# Shaping a minibinder for a peptidyl-prolyl isomerase

The target is a peptidyl-prolyl cis-trans isomerase from Eubacteriales, a type of enzyme that speeds rotation about the peptide bond preceding proline.

Target sequence: MMSDMKNPVVTITMADGRVMKAELYPDKAPNTVNNFISLASKGFYNGLTFHRVIPGFMIQGGCPEGTGMGGPGYEIDGEFSANGFRQNDLVHETGVLSMARTMAPNSAGSQFFIMVAPAPHLDGQYAAFGKVLEGAEVAIDISRVPRDMRTDQPKTPVVIESVQIDTQGVSYPAPQTH

Starting binder, 69 residues: MEYIYKNEDYDEILEQIKKLSFVSFPTEDGYLYLTSYYDKIDGDDYFVEVYLDPKDKDKKIKVIIEKLK

The target's site has a hydrophobic patch formed by Phe57, Met58, Phe113 and Leu122, accompanied by the polar Arg52, Gln60, His121 and Tyr126. Target loops supply Met69, Met103 and a charged stretch from Asp148 to Asp152.

All structures and binding outcomes here come from computation, not measurement. Each mutant is built from, and compared with, the best design so far, called the parent.

## 1. Glycine in place of Phe47

The binder's Phe47, on the third strand, rests against target Arg150. Replacing it with glycine gives a predicted loss, so the parent stays. Position 47 now hardly reaches the arginine, and new contacts from binder Ser24 and Tyr38 do not compensate. The ring probably provides a useful surface for the long arginine side chain.

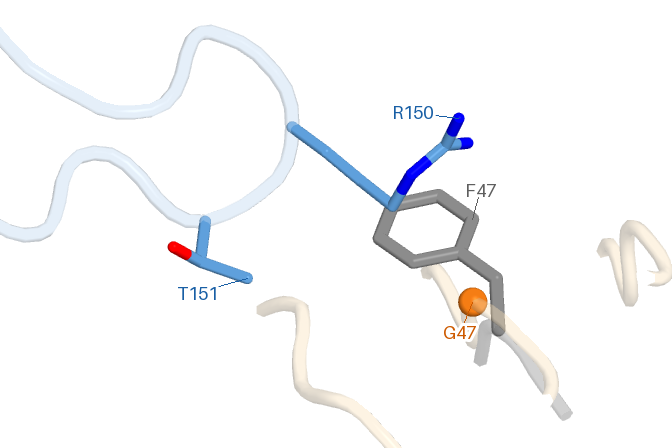
Glycine in place of Phe47 near target Arg150 and Thr151, with the old side chain gray, the new residue orange and target residues blue. In every panel, a dashed line is a polar contact in that particular model; the text goes by what most predictions agree on, which may be fewer bonds.

## 2. Tryptophan in place of Phe47

The same ring beside target Arg150 becomes the larger tryptophan. This too is a predicted loss. Tryptophan touches both Arg150 and Thr151 of the target, but binder Tyr38 loses its hydrogen bond to target Asp148. Extra bulk may disturb the neighboring polar contact.

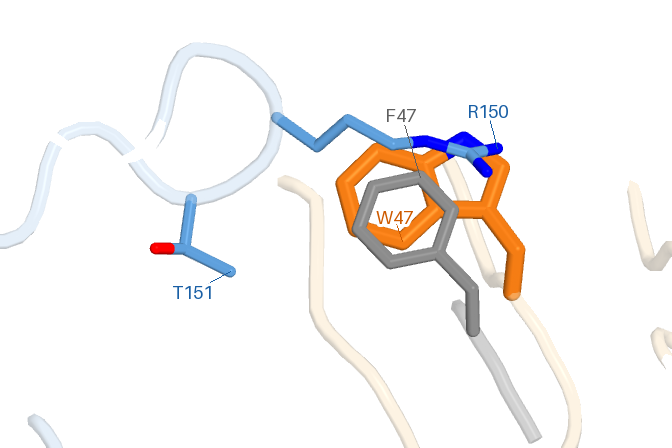
Tryptophan in place of Phe47, with target Arg150 and Thr151.

## 3. Changes at 23, 24 and 34

This mutant has aspartate in place of Val23, methionine in place of Ser24 and tryptophan in place of Leu34. In the binder's interface loop, Val23 sits on the hydrophobic patch and the Ser24 backbone hydrogen-bonds to target His121 and Tyr126. The backbones of Val23 and second-strand Leu34 bond to target Arg52.

The predicted loss is large, and the binder cannot be placed reliably. Burying a charge at 23 is a plausible cause, though the changes are not separated.

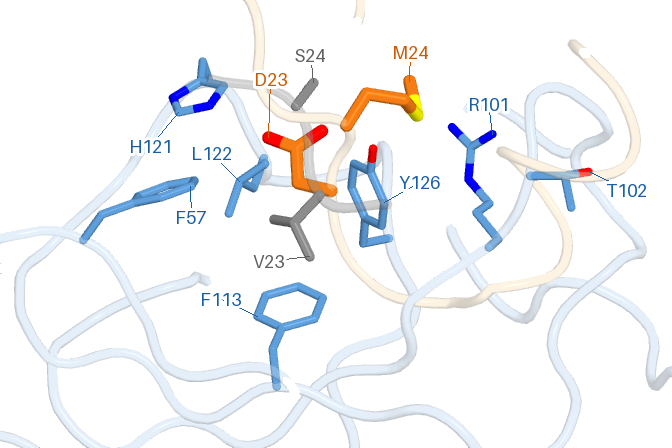
Aspartate in place of Val23 and methionine in place of Ser24, overlaid on the parent's pose near target Phe57, Phe113, His121 and Tyr126.

## 4. Changes at 24, 37 and 49

Here the binder carries phenylalanine in place of Ser24, glutamine in place of Tyr37 and alanine in place of Glu49. Ser24 makes the backbone bonds just described. On the strands, Tyr37 grazes target Met69 and Thr151, and Glu49 grazes target Arg150.

A large predicted loss follows, with no trustworthy bound arrangement. A ring at 24 may crowd the loop, but either strand change could contribute.

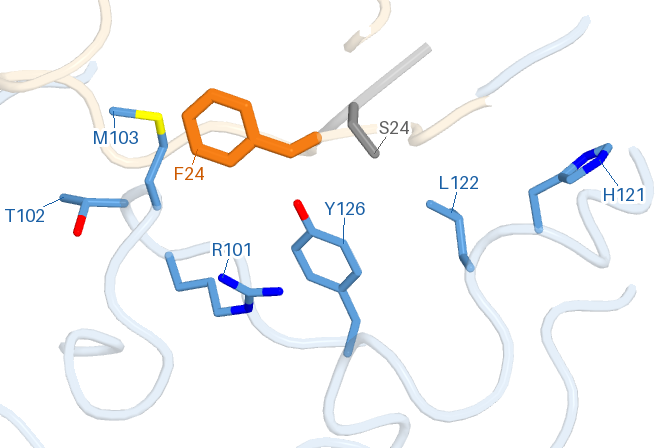
Phenylalanine in place of Ser24, near target Arg101, His121 and Tyr126.

## 5. Valine in place of Ile65

Binder Ile65 lies on the fourth strand and has no lasting contact with the target. Predicted binding is essentially unchanged with valine, and the parent is kept. Valine also stays clear of the target, and as another beta-branched residue it probably serves the strand similarly.

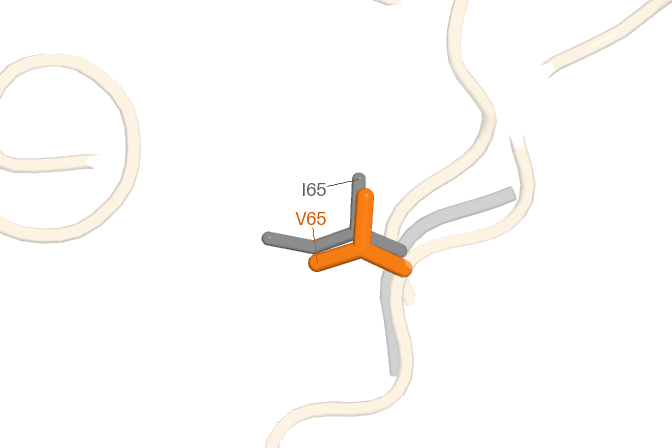
Valine in place of Ile65, with no target residue near enough to draw.

## 6. Phenylalanine in place of Tyr37

This change removes the hydroxyl from a second-strand ring that brushes target Met69 and Thr151. The result is a predicted gain, and the mutant becomes the parent. Phe37 only skims target Thr151, so the contacts do not explain the improvement.

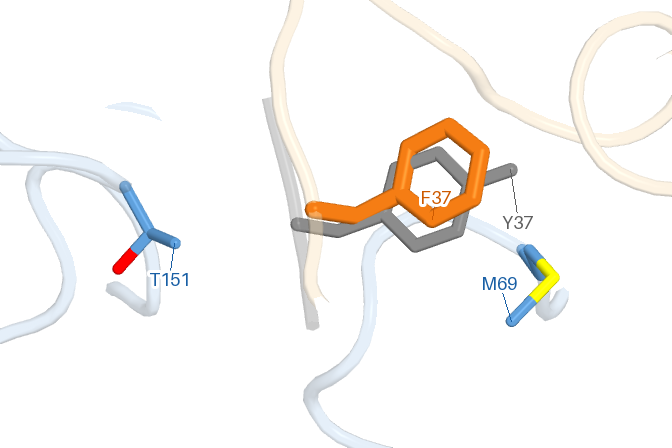
Phenylalanine in place of Tyr37, with target Met69 and Thr151.

## 7. Leucine in place of Ile61

Ile61, in a binder loop, leans on target Met103. Its isomer leucine makes no appreciable difference to the prediction and is not adopted here. Leucine keeps the contact, while binder Tyr38 adds one with target Arg150. The flexible methionine seems to accept either shape.

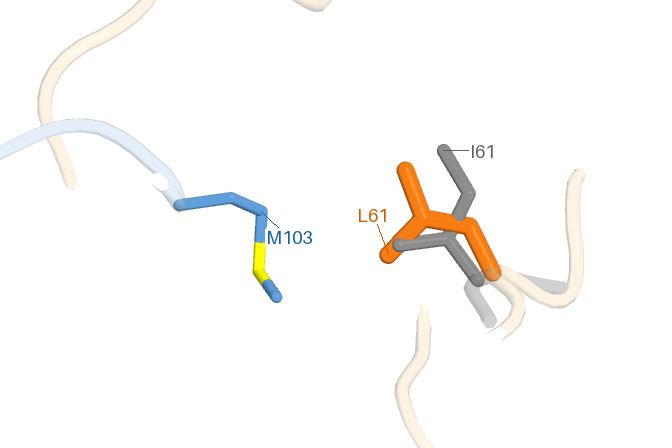
Leucine in place of Ile61, beside target Met103.

## 8. Lysine in place of Pro54

Binder Pro54 is a loop residue with no consistent target contact. Lysine brings a predicted loss, although it does not engage the target either. The contacts offer no explanation; proline's restricted backbone may help hold the binder's shape.

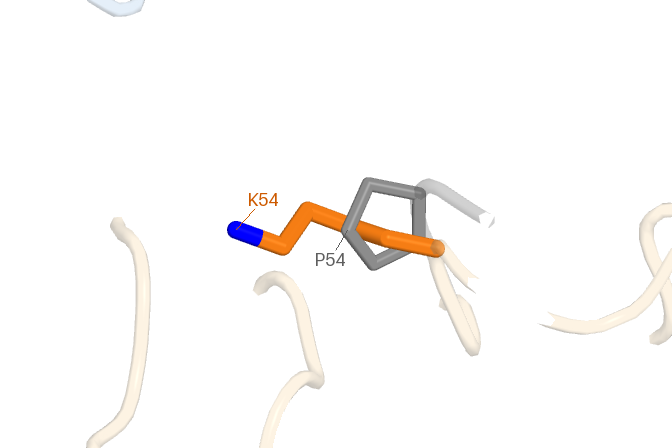
Lysine in place of Pro54, with no target residue close enough to show.

## 9. Lysine in place of Ser21

In the interface loop, Ser21 hydrogen-bonds through its backbone to target Gln60 and Gly68, and lies against target Ala100, Arg101 and Gln111. With lysine the prediction is about level, and serine stays. Lysine preserves these contacts and also reaches target Thr102. Bonds made by the backbone can survive a very different side chain, which may explain the tolerance.

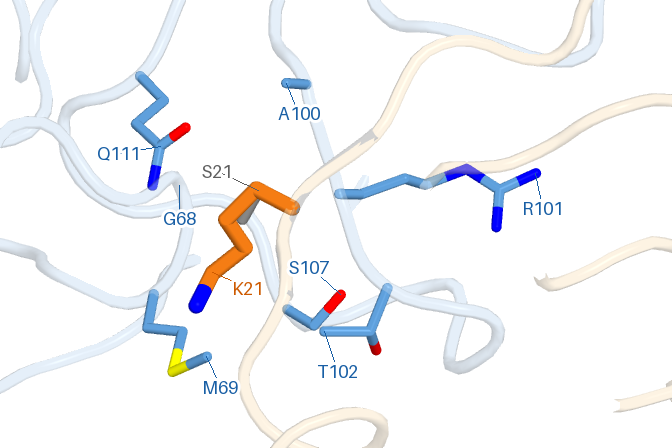
Lysine in place of Ser21, among target Gly68, Ala100, Arg101, Thr102 and Gln111.

## 10. Changes at 18, 23 and 47

The changes are glutamine in place of Lys18, glycine in place of Val23 and tyrosine in place of Phe47. Lys18, on the binder's helix, just reaches target Thr102, Val23 covers the hydrophobic patch, and Phe47 meets target Arg150.

Together they produce a large predicted loss and leave the binder's position uncertain. Glycine would uncover the patch and loosen the loop, making it the likeliest cause, though it is not tested alone.

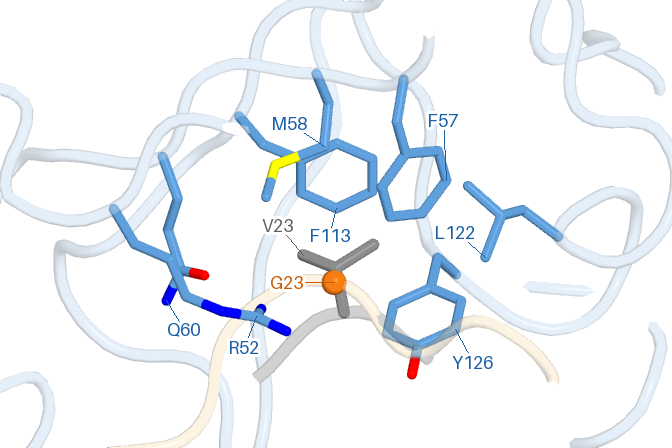
Glycine in place of Val23, overlaid on the parent's pose near target Phe57, Met58, Phe113 and Leu122.

## 11. Valine in place of Leu20

Leu20 follows the binder's helix and contacts target Gly68 and Met69. The shorter valine yields a predicted gain and is carried forward. It keeps only the Met69 contact, and binder Phe37 now settles against that methionine too. A compact side chain may let the two gather more closely around it.

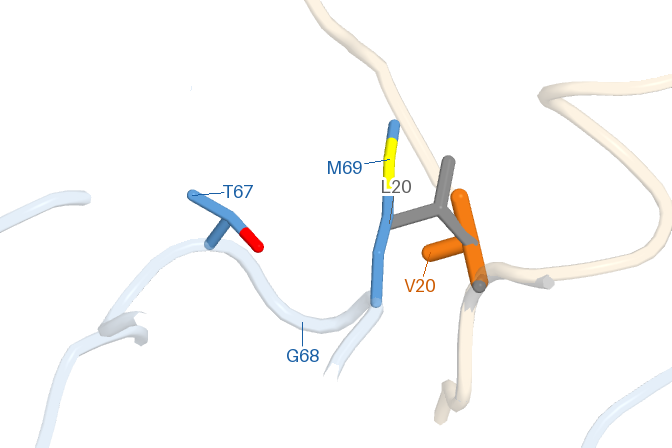
Valine in place of Leu20, with target Thr67, Gly68 and Met69.

## 12. Changes at 14, 47 and 61

This mutant combines tyrosine in place of Leu14, tyrosine in place of Phe47 and leucine in place of Ile61. Leu14, on the helix, has no persistent target contact; Phe47 touches target Arg150, and Ile61 target Met103.

The combination is a predicted gain, and all three changes enter the parent. Tyr47 still lies against Arg150 and now hydrogen-bonds to its backbone. Leu61 stays on Met103, Tyr14 remains off the interface, and binder Tyr38 adds packing against target Asp148. Since leucine at 61 was neutral earlier, the new hydrogen bond is an attractive explanation, but Tyr47 is not isolated.

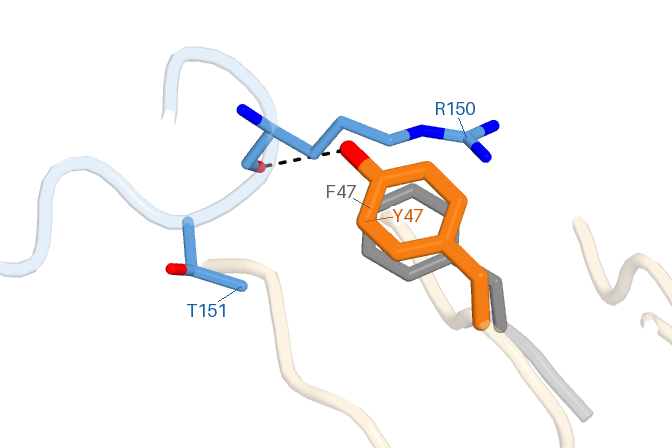
Tyrosine in place of Phe47, with target Arg150 and Thr151.

## 13. Glycine in place of Ser21

This change deletes the loop side chain beside target Ala100, Arg101 and Gln111. A predicted loss results. The backbone bonds to target Gln60 and Gly68 persist and binder Val20 picks up Gly68, but the packing at 21 disappears. Given that lysine was tolerated, the position seems to need a side chain, whether for contact or to restrain the loop.

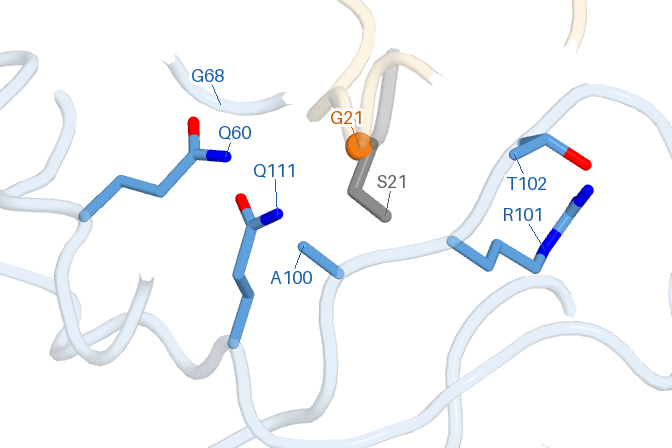
Glycine in place of Ser21, among target Gln60, Gly68, Ala100, Arg101 and Gln111.

## 14. Leucine in place of Phe22

The loop's Phe22 pairs backbone to backbone with target Arg101 and covers target Thr102 and Met103. Leucine registers as a predicted loss. It keeps the same partners, and binder Val20 gains target Gly68, but binder Leu52 loses touch with Met103. The broad ring may organize the packing around this methionine better.

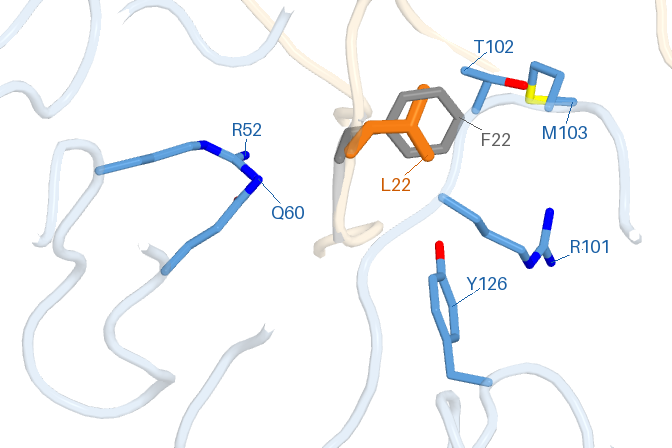
Leucine in place of Phe22, near target Arg101, Thr102 and Met103.

## 15. Changes at 25, 35 and 61

The binder receives methionine in place of Phe25, lysine in place of Thr35 and tyrosine in place of Leu61. First-strand Phe25 meets target Phe57, second-strand Thr35 grazes target Arg52, and Leu61 rests on target Met103.

The outcome is a large predicted loss. Met25 keeps Phe57 and adds target Ile54, Lys35 bonds to the backbone of target Thr67, and Tyr61 retains Met103. However, binder Met1 loses its packing with target Met103, as does binder Tyr38 with target Asp148. New contacts need not mean a better fit, and no single change can be blamed.

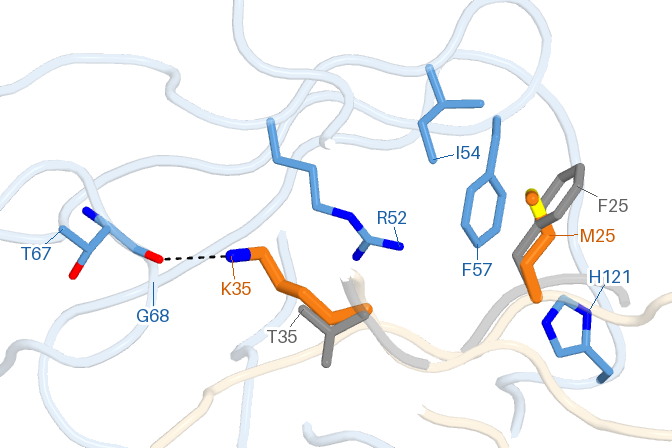
Methionine in place of Phe25 and lysine in place of Thr35, near target Arg52, Ile54, Phe57 and Thr67.

## 16. Changes at 21, 23 and 37

This mutant has threonine in place of Ser21, proline in place of Val23 and tyrosine in place of Phe37. In the parent, Ser21 bonds to target Gln60 and Gly68, Val23 occupies the hydrophobic patch, and Phe37 touches target Met69.

The predicted loss is large, yet the local contacts survive. Thr21 adds hydrogen bonds to target Gln60, Gly68 and Gln111, Pro23 adds target Tyr126, and Tyr37 keeps Met69, while binder Met1 leaves target Met103. The contacts explain little. Undoing the earlier gain at 37 may contribute, as may strain in the loop.

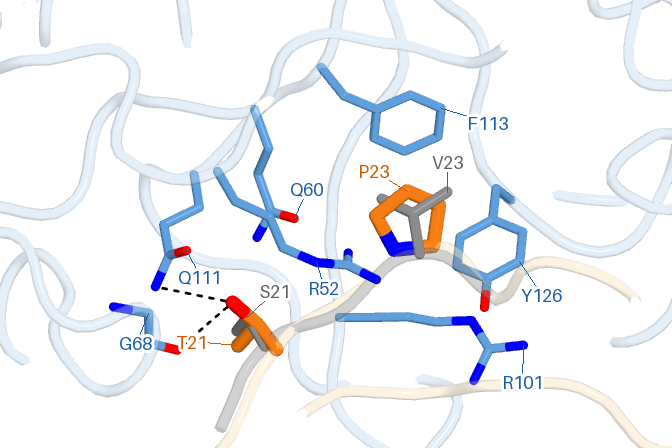
Proline in place of Val23 and threonine in place of Ser21, near target Gln60, Gly68, Gln111, Phe113 and Tyr126.

## 17. Changes at 20, 24 and 32

Here the changes are lysine in place of Val20, glutamate in place of Ser24 and valine in place of Leu32. Val20 contacts target Met69, the Ser24 backbone bonds to target His121 and Tyr126, and second-strand Leu32 brushes His121.

The set gives a predicted loss. Lys20 adds a hydrogen bond to the backbone of target Thr67 and Glu24 adds one to Tyr126, while Val32 falls out of contact. Binder Val23 loses its backbone bond to target Arg52, and binder Phe37 leaves Met69. The long, charged side chains may gain their bonds by shifting the loop.

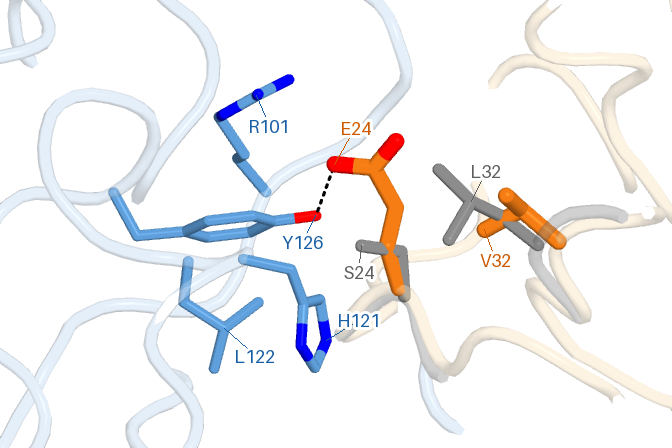
Glutamate in place of Ser24 and valine in place of Leu32, near target His121 and Tyr126.

## 18. Phenylalanine in place of Leu32

Binder Leu32 makes only glancing contact with target His121. Phenylalanine leaves predicted binding about where it was, so the parent stands. The ring does rest on His121, and binder Phe25 gains target Ile54, but these possibly peripheral contacts seem to add little.

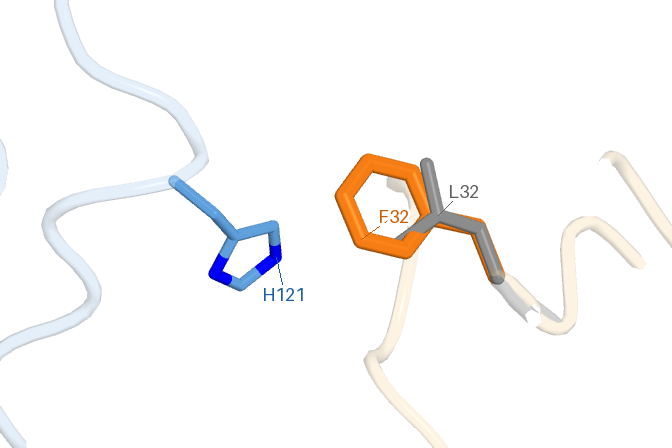
Phenylalanine in place of Leu32, beside target His121.

## The resulting design

The best design is mutant 12, a large predicted gain over the start, with a confidently modelled interface. It differs from the starting binder at Tyr14, Val20, Phe37, Tyr47 and Leu61.

Final sequence: MEYIYKNEDYDEIYEQIKKVSFVSFPTEDGYLYLTSFYDKIDGDDYYVEVYLDPKDKDKKLKVIIEKLK

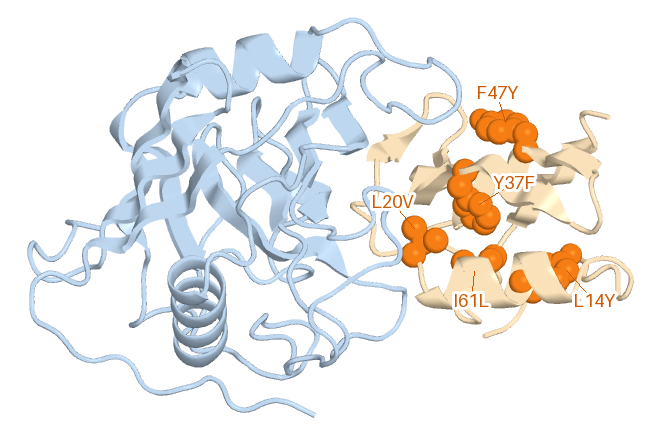
The whole final complex, with the target pale blue, the binder pale orange and side chains that differ from the start as orange spheres.

## What this target wants from a binder

The predictions favor a binder loop, positions 20 to 24, whose backbone hydrogen-bonds to target Arg52, Gln60, Gly68, Arg101, His121 and Tyr126. Along it they favor compact valine at 20, serine or lysine over glycine at 21, and phenylalanine over leucine at 22. Valine at 23, on the hydrophobic patch, and small serine at 24 look worth preserving, although both are changed only in combinations.

Around the loop, the favored binder has phenylalanine at 25 against target Phe57, phenylalanine at 37 beside target Met69, and leucine or isoleucine at 61 on target Met103. Binder Ser36, Tyr38 and Glu66 supply polar partners for target Asp148 and Arg150. Position 47 suits a single aromatic ring, with tyrosine able to bond to that arginine's backbone.

The predictions disfavor glycine or tryptophan at 47, lysine for the proline at 54, and the tested combinations that put charge, glycine or proline at 23 or larger residues at 24. Added contacts alone are a poor guide, especially when established ones are lost in exchange.